The target was a cupin domain-containing protein from Halobacteria: MDGITVTTQAELEEPDRTVDVSRQVVFETEDTIMIQSRVAGGVTTRWHHNGDRHVYGYVVKGHAILEYGPTGDASIDLDAGDFVYVPPQTIRRVVNPTDEDWTIVISFIGSGPPAVSVDGPQSEVE

The starting binder was an antibody Fv: VH: EVQLVQSGAEVKKPGASVKVSCKASGYTFTKHPIHWVRQAPGQGLEWIGGINAKYGITVYRRKFQGRVTMTADTSTSTVYMELSSLRSEDTAVYYCARESDRQGFDVWGQGTLVTVSS VL: DVQVTQSPSSLSASVGDRVTITCRSSQSVNDFYGYDDLSWYLHKPGKAPQLLIYEASNRASGVPDRFSGSGSGTDFTLTISSLQPEDFATYYCMQSLNKPKTFGQGTKVEIK

Binder residues carry HC (heavy chain) or LC (light chain) and are numbered sequentially along each chain; unprefixed residues are the target's. All structures and outcomes here were predicted, not measured.

The site was mostly loops, with a few strands. In the starting model, LC D31, LC D37 and LC E55 formed salt bridges with R46, while CDR-H3 lay against W47 and D119. CDR-H2 covered a strand patch of I65, E67 and V95, and CDR-L3 followed the loop from T18 to D20.

## Candidate 1: HC G26N/LC Y35D

Engineered into the starting design, HC G26N/LC Y35D preserved predicted binding. In CDR-L1, LC Y35 had rested against R46 and S117. The aspartate instead made a salt bridge with R46 and a hydrogen bond to S117, plausibly compensating for the ring. HC position 26 made no lasting contact either way. The start remained the working design.

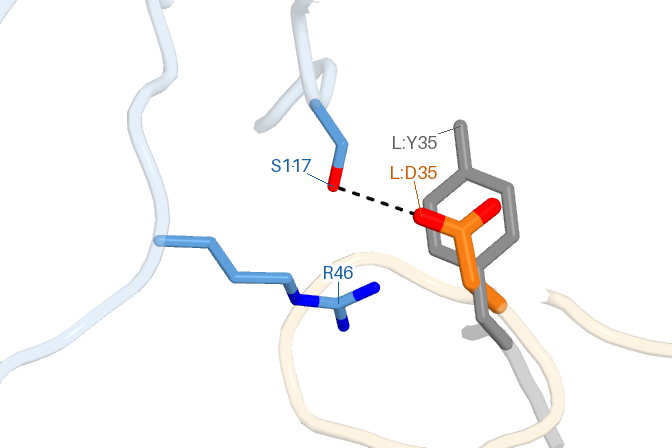
LC Y35D beside R46 and S117, with the old side chain gray, the new one orange and target residues blue. Throughout, dashed lines are the polar contacts of just the one model drawn; the text goes by what most predictions agree on, which may be fewer bonds.

## Candidate 2: HC V59N/LC Y35Q

Grafting HC V59N/LC Y35Q onto the working design loosened its modelled grip. LC Q35 still touched R46 but lost S117, and offered the arginine neither an aromatic face nor a negative charge. That may explain the loss, although HC position 59, which only grazed G42 before and after, could have contributed.

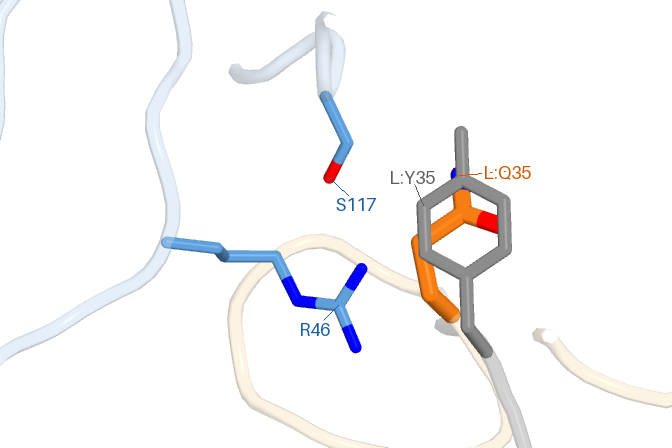
LC Y35Q with R46 and S117.

## Candidate 3: HC D101Y/LC E55R

HC D101Y/LC E55R appeared to impair predicted binding severely, and no reliable pose emerged. HC D101 had hydrogen-bonded to W47 and lain against D119, while LC E55, in CDR-L2, had paired with R46. A bulky tyrosine might crowd the first site, and an arginine might repel R46 at the second.

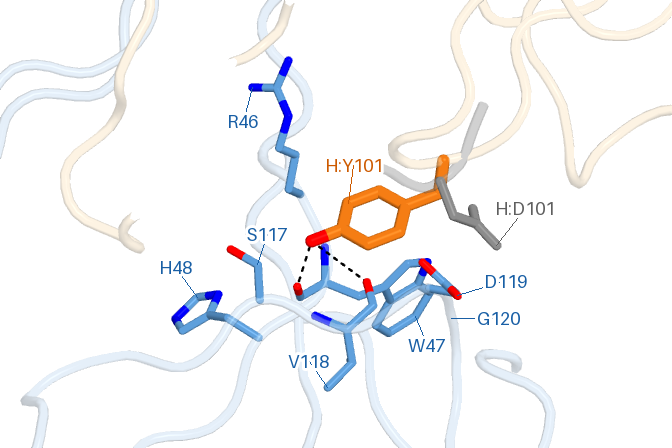
HC D101Y amid R46, W47, H48 and the S117 to G120 loop.

## Candidate 4: HC N52L/HC Y55T

With HC N52L/HC Y55T, the binder was expected to bind far less tightly, and its placement became uncertain. Both replacements lay in CDR-H2. Leucine could not reproduce the hydrogen bond from HC N52 to T44, and threonine was probably too small to cover I65, E67 and V95 as HC Y55 had.

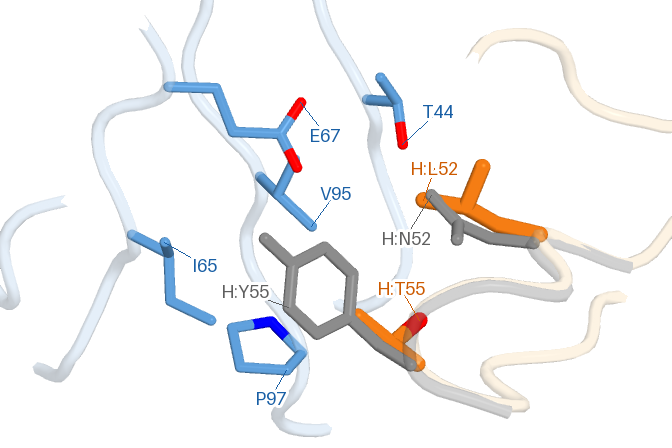
HC N52L/HC Y55T laid onto the earlier pose, near T44, I65, E67 and V95.

## Candidate 5: HC N52Q

Built into the working design, HC N52Q left computed binding about the same. The longer amide gave up the hydrogen bond to T44 and merely brushed T44 and R93, while HC R102 lost its packing against V118. That hydrogen bond therefore seemed dispensable.

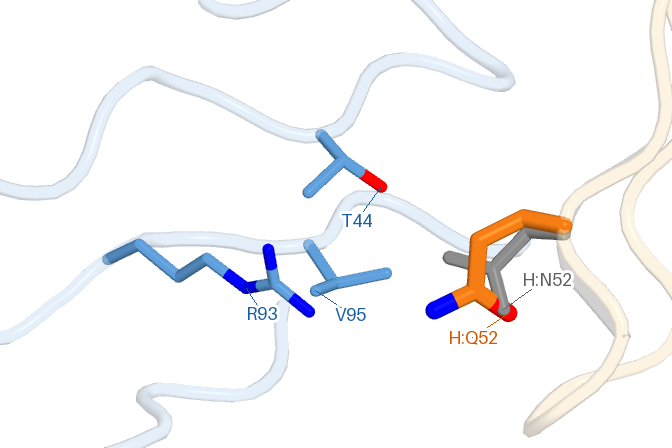
HC N52Q with T44, R93 and V95.

## Candidate 6: LC F32E/LC Y33F

Adding LC F32E/LC Y33F left the predicted grip essentially unchanged. In CDR-L1, LC E32 stayed against V21 and R23 but lost I35 and a backbone hydrogen bond to R23. LC F33 kept the ring contacts with R46, H48 and A115, without the hydrogen bond to H48. LC Y35 and LC E55 also stopped packing against R46, yet the remaining contacts apparently sufficed.

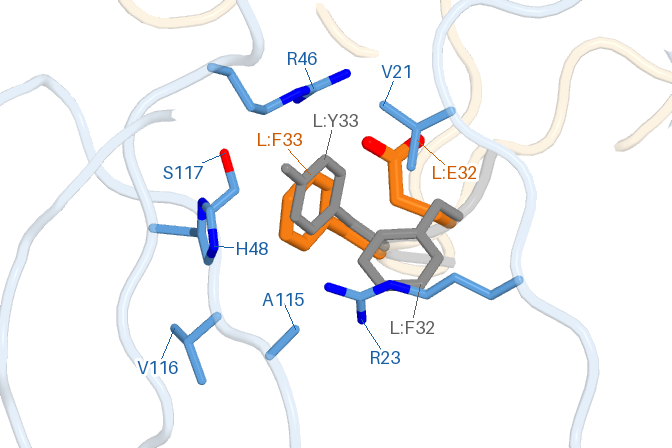
LC F32E/LC Y33F with V21, R23, R46, H48 and A115.

## Candidate 7: HC P33Y/HC Y55F

HC P33Y/HC Y55F appeared to have little effect on predicted binding, though the pose shifted. HC F55 lay against V95 and P97, leaving I65 and E67, and HC position 33, in CDR-H1, grazed G42 instead of T44. Hydrogen bonds to T44, T71 and R93 disappeared, perhaps offset by one from HC N52 to the G42 backbone and new packing against T98 and S117.

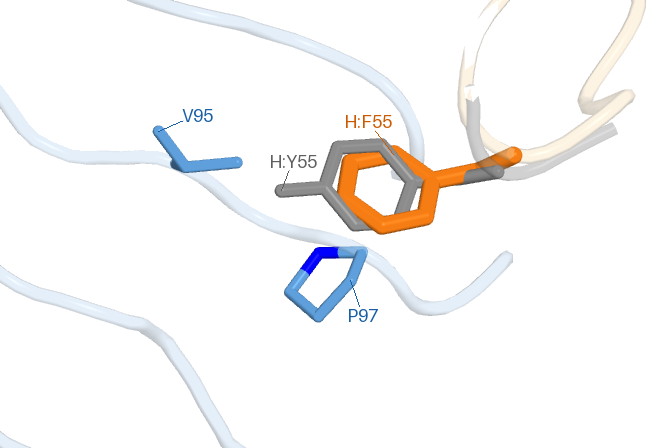
HC Y55F near V95 and P97, with the old binder laid onto the new pose.

## Candidate 8: HC Y55D/LC F32W

With HC Y55D/LC F32W, much weaker binding was expected, and the complex could not be modelled confidently. Aspartate would strip the ring from the I65 and V95 patch and bring a negative charge near E67. Tryptophan might also have been too large where LC F32 had met V21, R23 and I35.

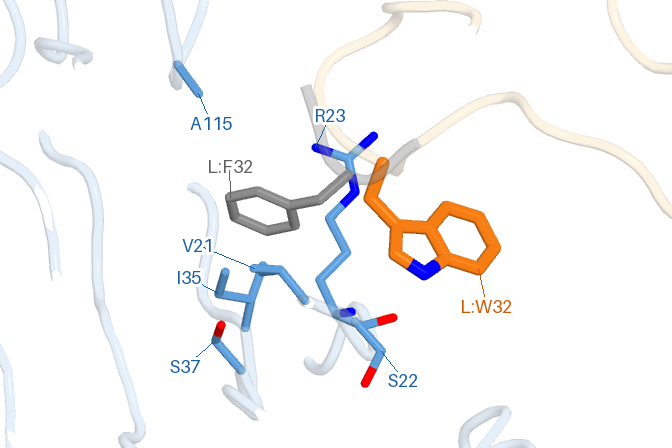
LC F32W laid onto the earlier pose, near V21, R23 and I35.

## Candidate 9: HC Y55F/LC D37E

Engineered into the working design, HC Y55F/LC D37E sharply weakened predicted binding and left no trustworthy pose. Phenylalanine lacked the hydroxyl for bonding to E67, and the longer acid may have misaligned the CDR-L1 salt bridge to R46. HC Y55F had been tolerated earlier, which cast suspicion on LC D37E, but that was with another partner and a shifted pose.

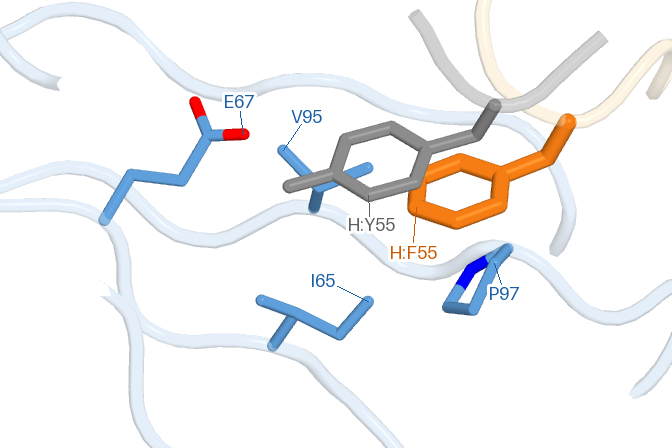
HC Y55F with I65, E67, V95 and P97.

## Candidate 10: LC N98S

Grafting LC N98S onto the working design improved its modelled grip. In CDR-L3, the asparagine had touched and hydrogen-bonded to T18. Serine bonded to the T18 backbone and contacted V19, while LC L97 gained a backbone-to-backbone hydrogen bond with D20. The smaller side chain probably let the two loops settle closer. This became the working design.

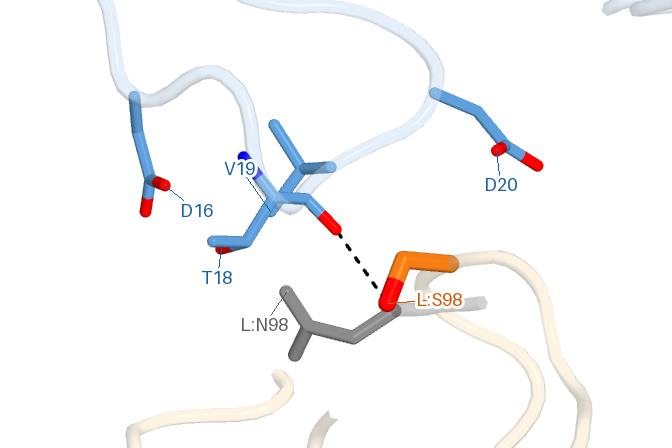
LC N98S with D16, T18, V19 and D20.

## Candidate 11: HC Q103G/LC L97F

HC Q103G/LC L97F appeared to strengthen predicted binding. LC F97 kept the D20 backbone bond and offered V19 a larger hydrophobic face. HC Q103 had only skimmed R46, and glycine, with no steady contact, may have relaxed CDR-H3. HC D101 gained a backbone bond with W47, and HC R102 escaped the like charge of R46 but lost its D119 salt bridge. Neither replacement was tested alone, and both were carried forward.

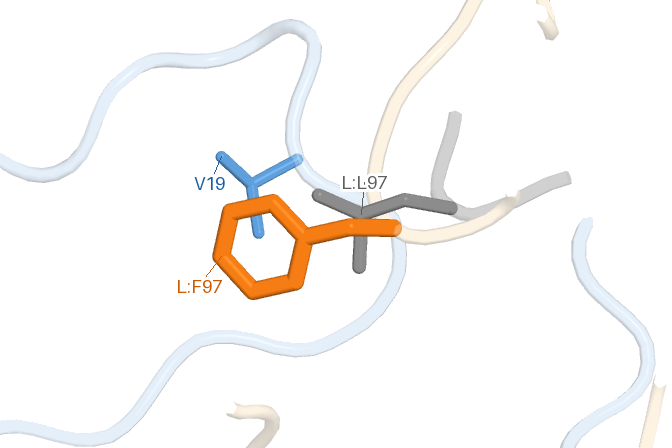
LC L97F with V19.

## Candidate 12: HC N52S/LC S98P

With HC N52S/LC S98P, the binder was expected to hold far more loosely, and no convincing pose was found. LC S98 had lain against T18 and V19, between two residues that bonded to the target's backbone, so proline may have distorted that pairing. Shortening HC N52 could also have cost its bond to T44.

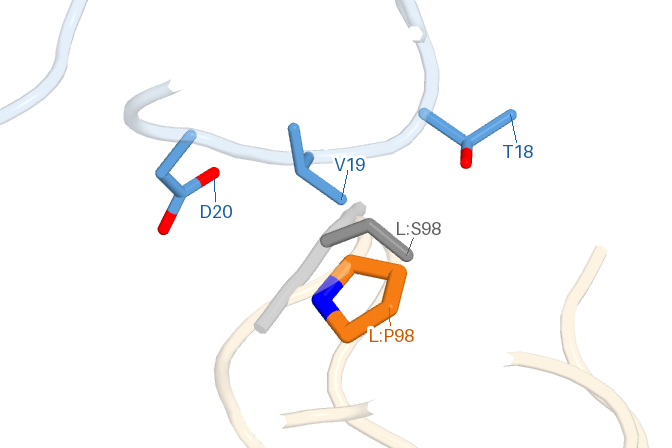
LC S98P with T18, V19 and D20.

## Candidate 13: HC I57V/LC K99R

Introduced into the working design, HC I57V/LC K99R tightened computed binding. In CDR-H2, HC V57 met G42 and P97 as isoleucine had. LC R99 kept the T18 backbone bond and D20 salt bridge, and added a hydrogen bond to the G41 backbone. The broader guanidinium group was the likelier contributor, though its effect was not isolated. Both replacements were kept.

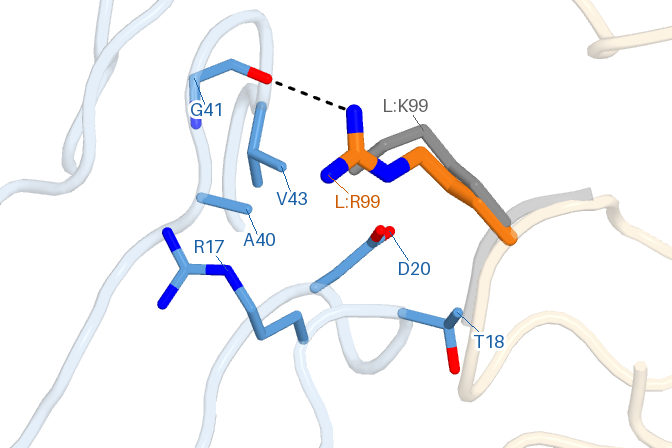
LC K99R with T18, D20 and G41.

## Candidate 14: HC T28Q/LC R99N

Grafting HC T28Q/LC R99N onto the working design weakened its predicted hold. LC N99 hydrogen-bonded to D20 but lost the salt bridge and the bonds to T18 and G41, suggesting that reach and charge mattered. HC D101 also lost its backbone bond with W47. In CDR-H1, HC position 28 merely exchanged a glancing contact with S123 for others with T71 and D73.

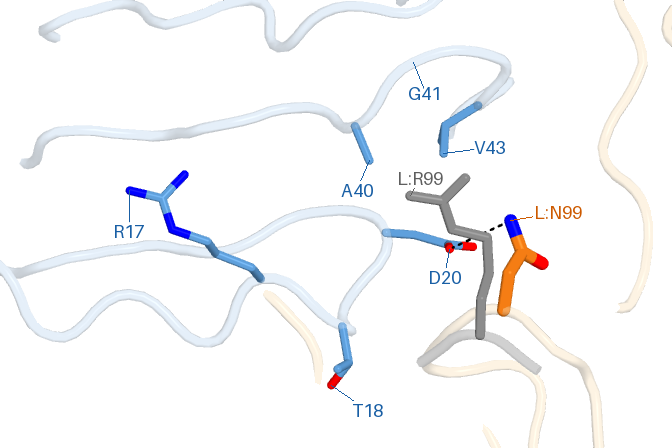
LC R99N with T18, D20 and G41.

## Candidate 15: HC G26D/HC D101S

HC G26D/HC D101S appeared to make little difference to predicted binding and was not kept. HC S101 retained the W47 backbone bond and bonded to the backbone of D119 instead of G120. The like-charge encounter with D119 vanished and HC R102 regained its salt bridge there, perhaps balancing lost packing against W47. HC position 26 still made no steady contact.

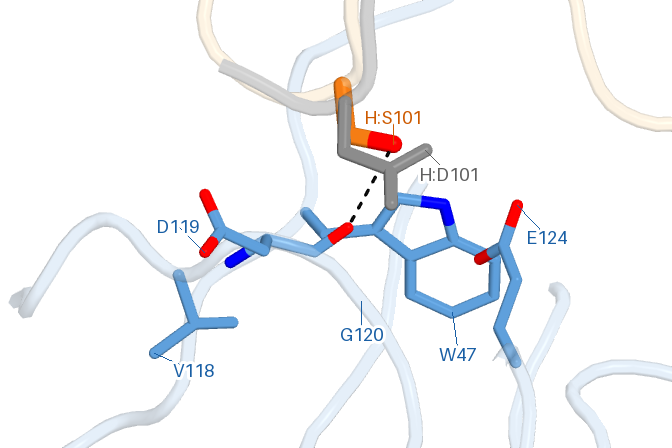
HC D101S with W47, V118, D119 and G120.

## The final design and the target's preferences

Candidate 13 was best overall, predicted to bind far better than the start. It carried HC I57V/HC Q103G/LC L97F/LC N98S/LC K99R: VH: EVQLVQSGAEVKKPGASVKVSCKASGYTFTKHPIHWVRQAPGQGLEWIGGINAKYGVTVYRRKFQGRVTMTADTSTSTVYMELSSLRSEDTAVYYCARESDRGGFDVWGQGTLVTVSS VL: DVQVTQSPSSLSASVGDRVTITCRSSQSVNDFYGYDDLSWYLHKPGKAPQLLIYEASNRASGVPDRFSGSGSGTDFTLTISSLQPEDFATYYCMQSFSRPKTFGQGTKVEIK

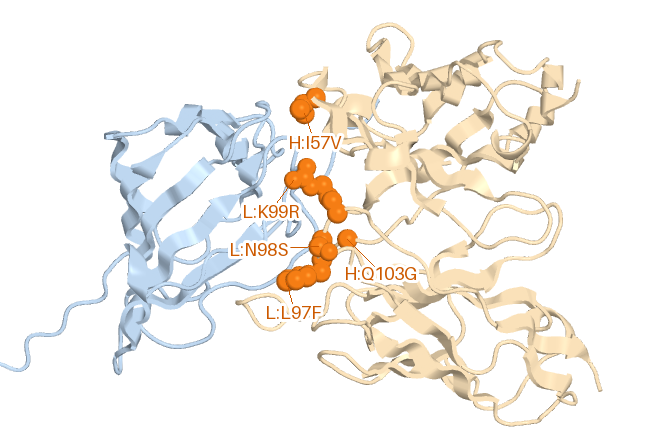
The final complex, with the target pale blue, the binder pale orange and side chains that differ from the start as orange spheres.

The predictions favored a CDR-L3 paired backbone to backbone with T18 and D20, and every improvement included a replacement there. The preferred combination was a hydrophobic ring at LC 97 against V19, a small polar residue at LC 98, and a long positive side chain at LC 99 reaching D20 and G41.

Elsewhere, the favored model surrounded R46 with acids at LC 31, LC 37 and LC 55, and covered V95 with an aromatic residue at HC 55. HC 101 held W47 through its backbone and accepted aspartate or serine, while LC 35 accepted tyrosine or aspartate.

The predictions argued against proline at LC 98, a short neutral residue at LC 99, glutamine at LC 35, a longer acid at LC 37, a positive charge at LC 55, bulk at HC 101 and loss of the ring at HC 55. Each was tested alongside another replacement, so these cautions remain inferences.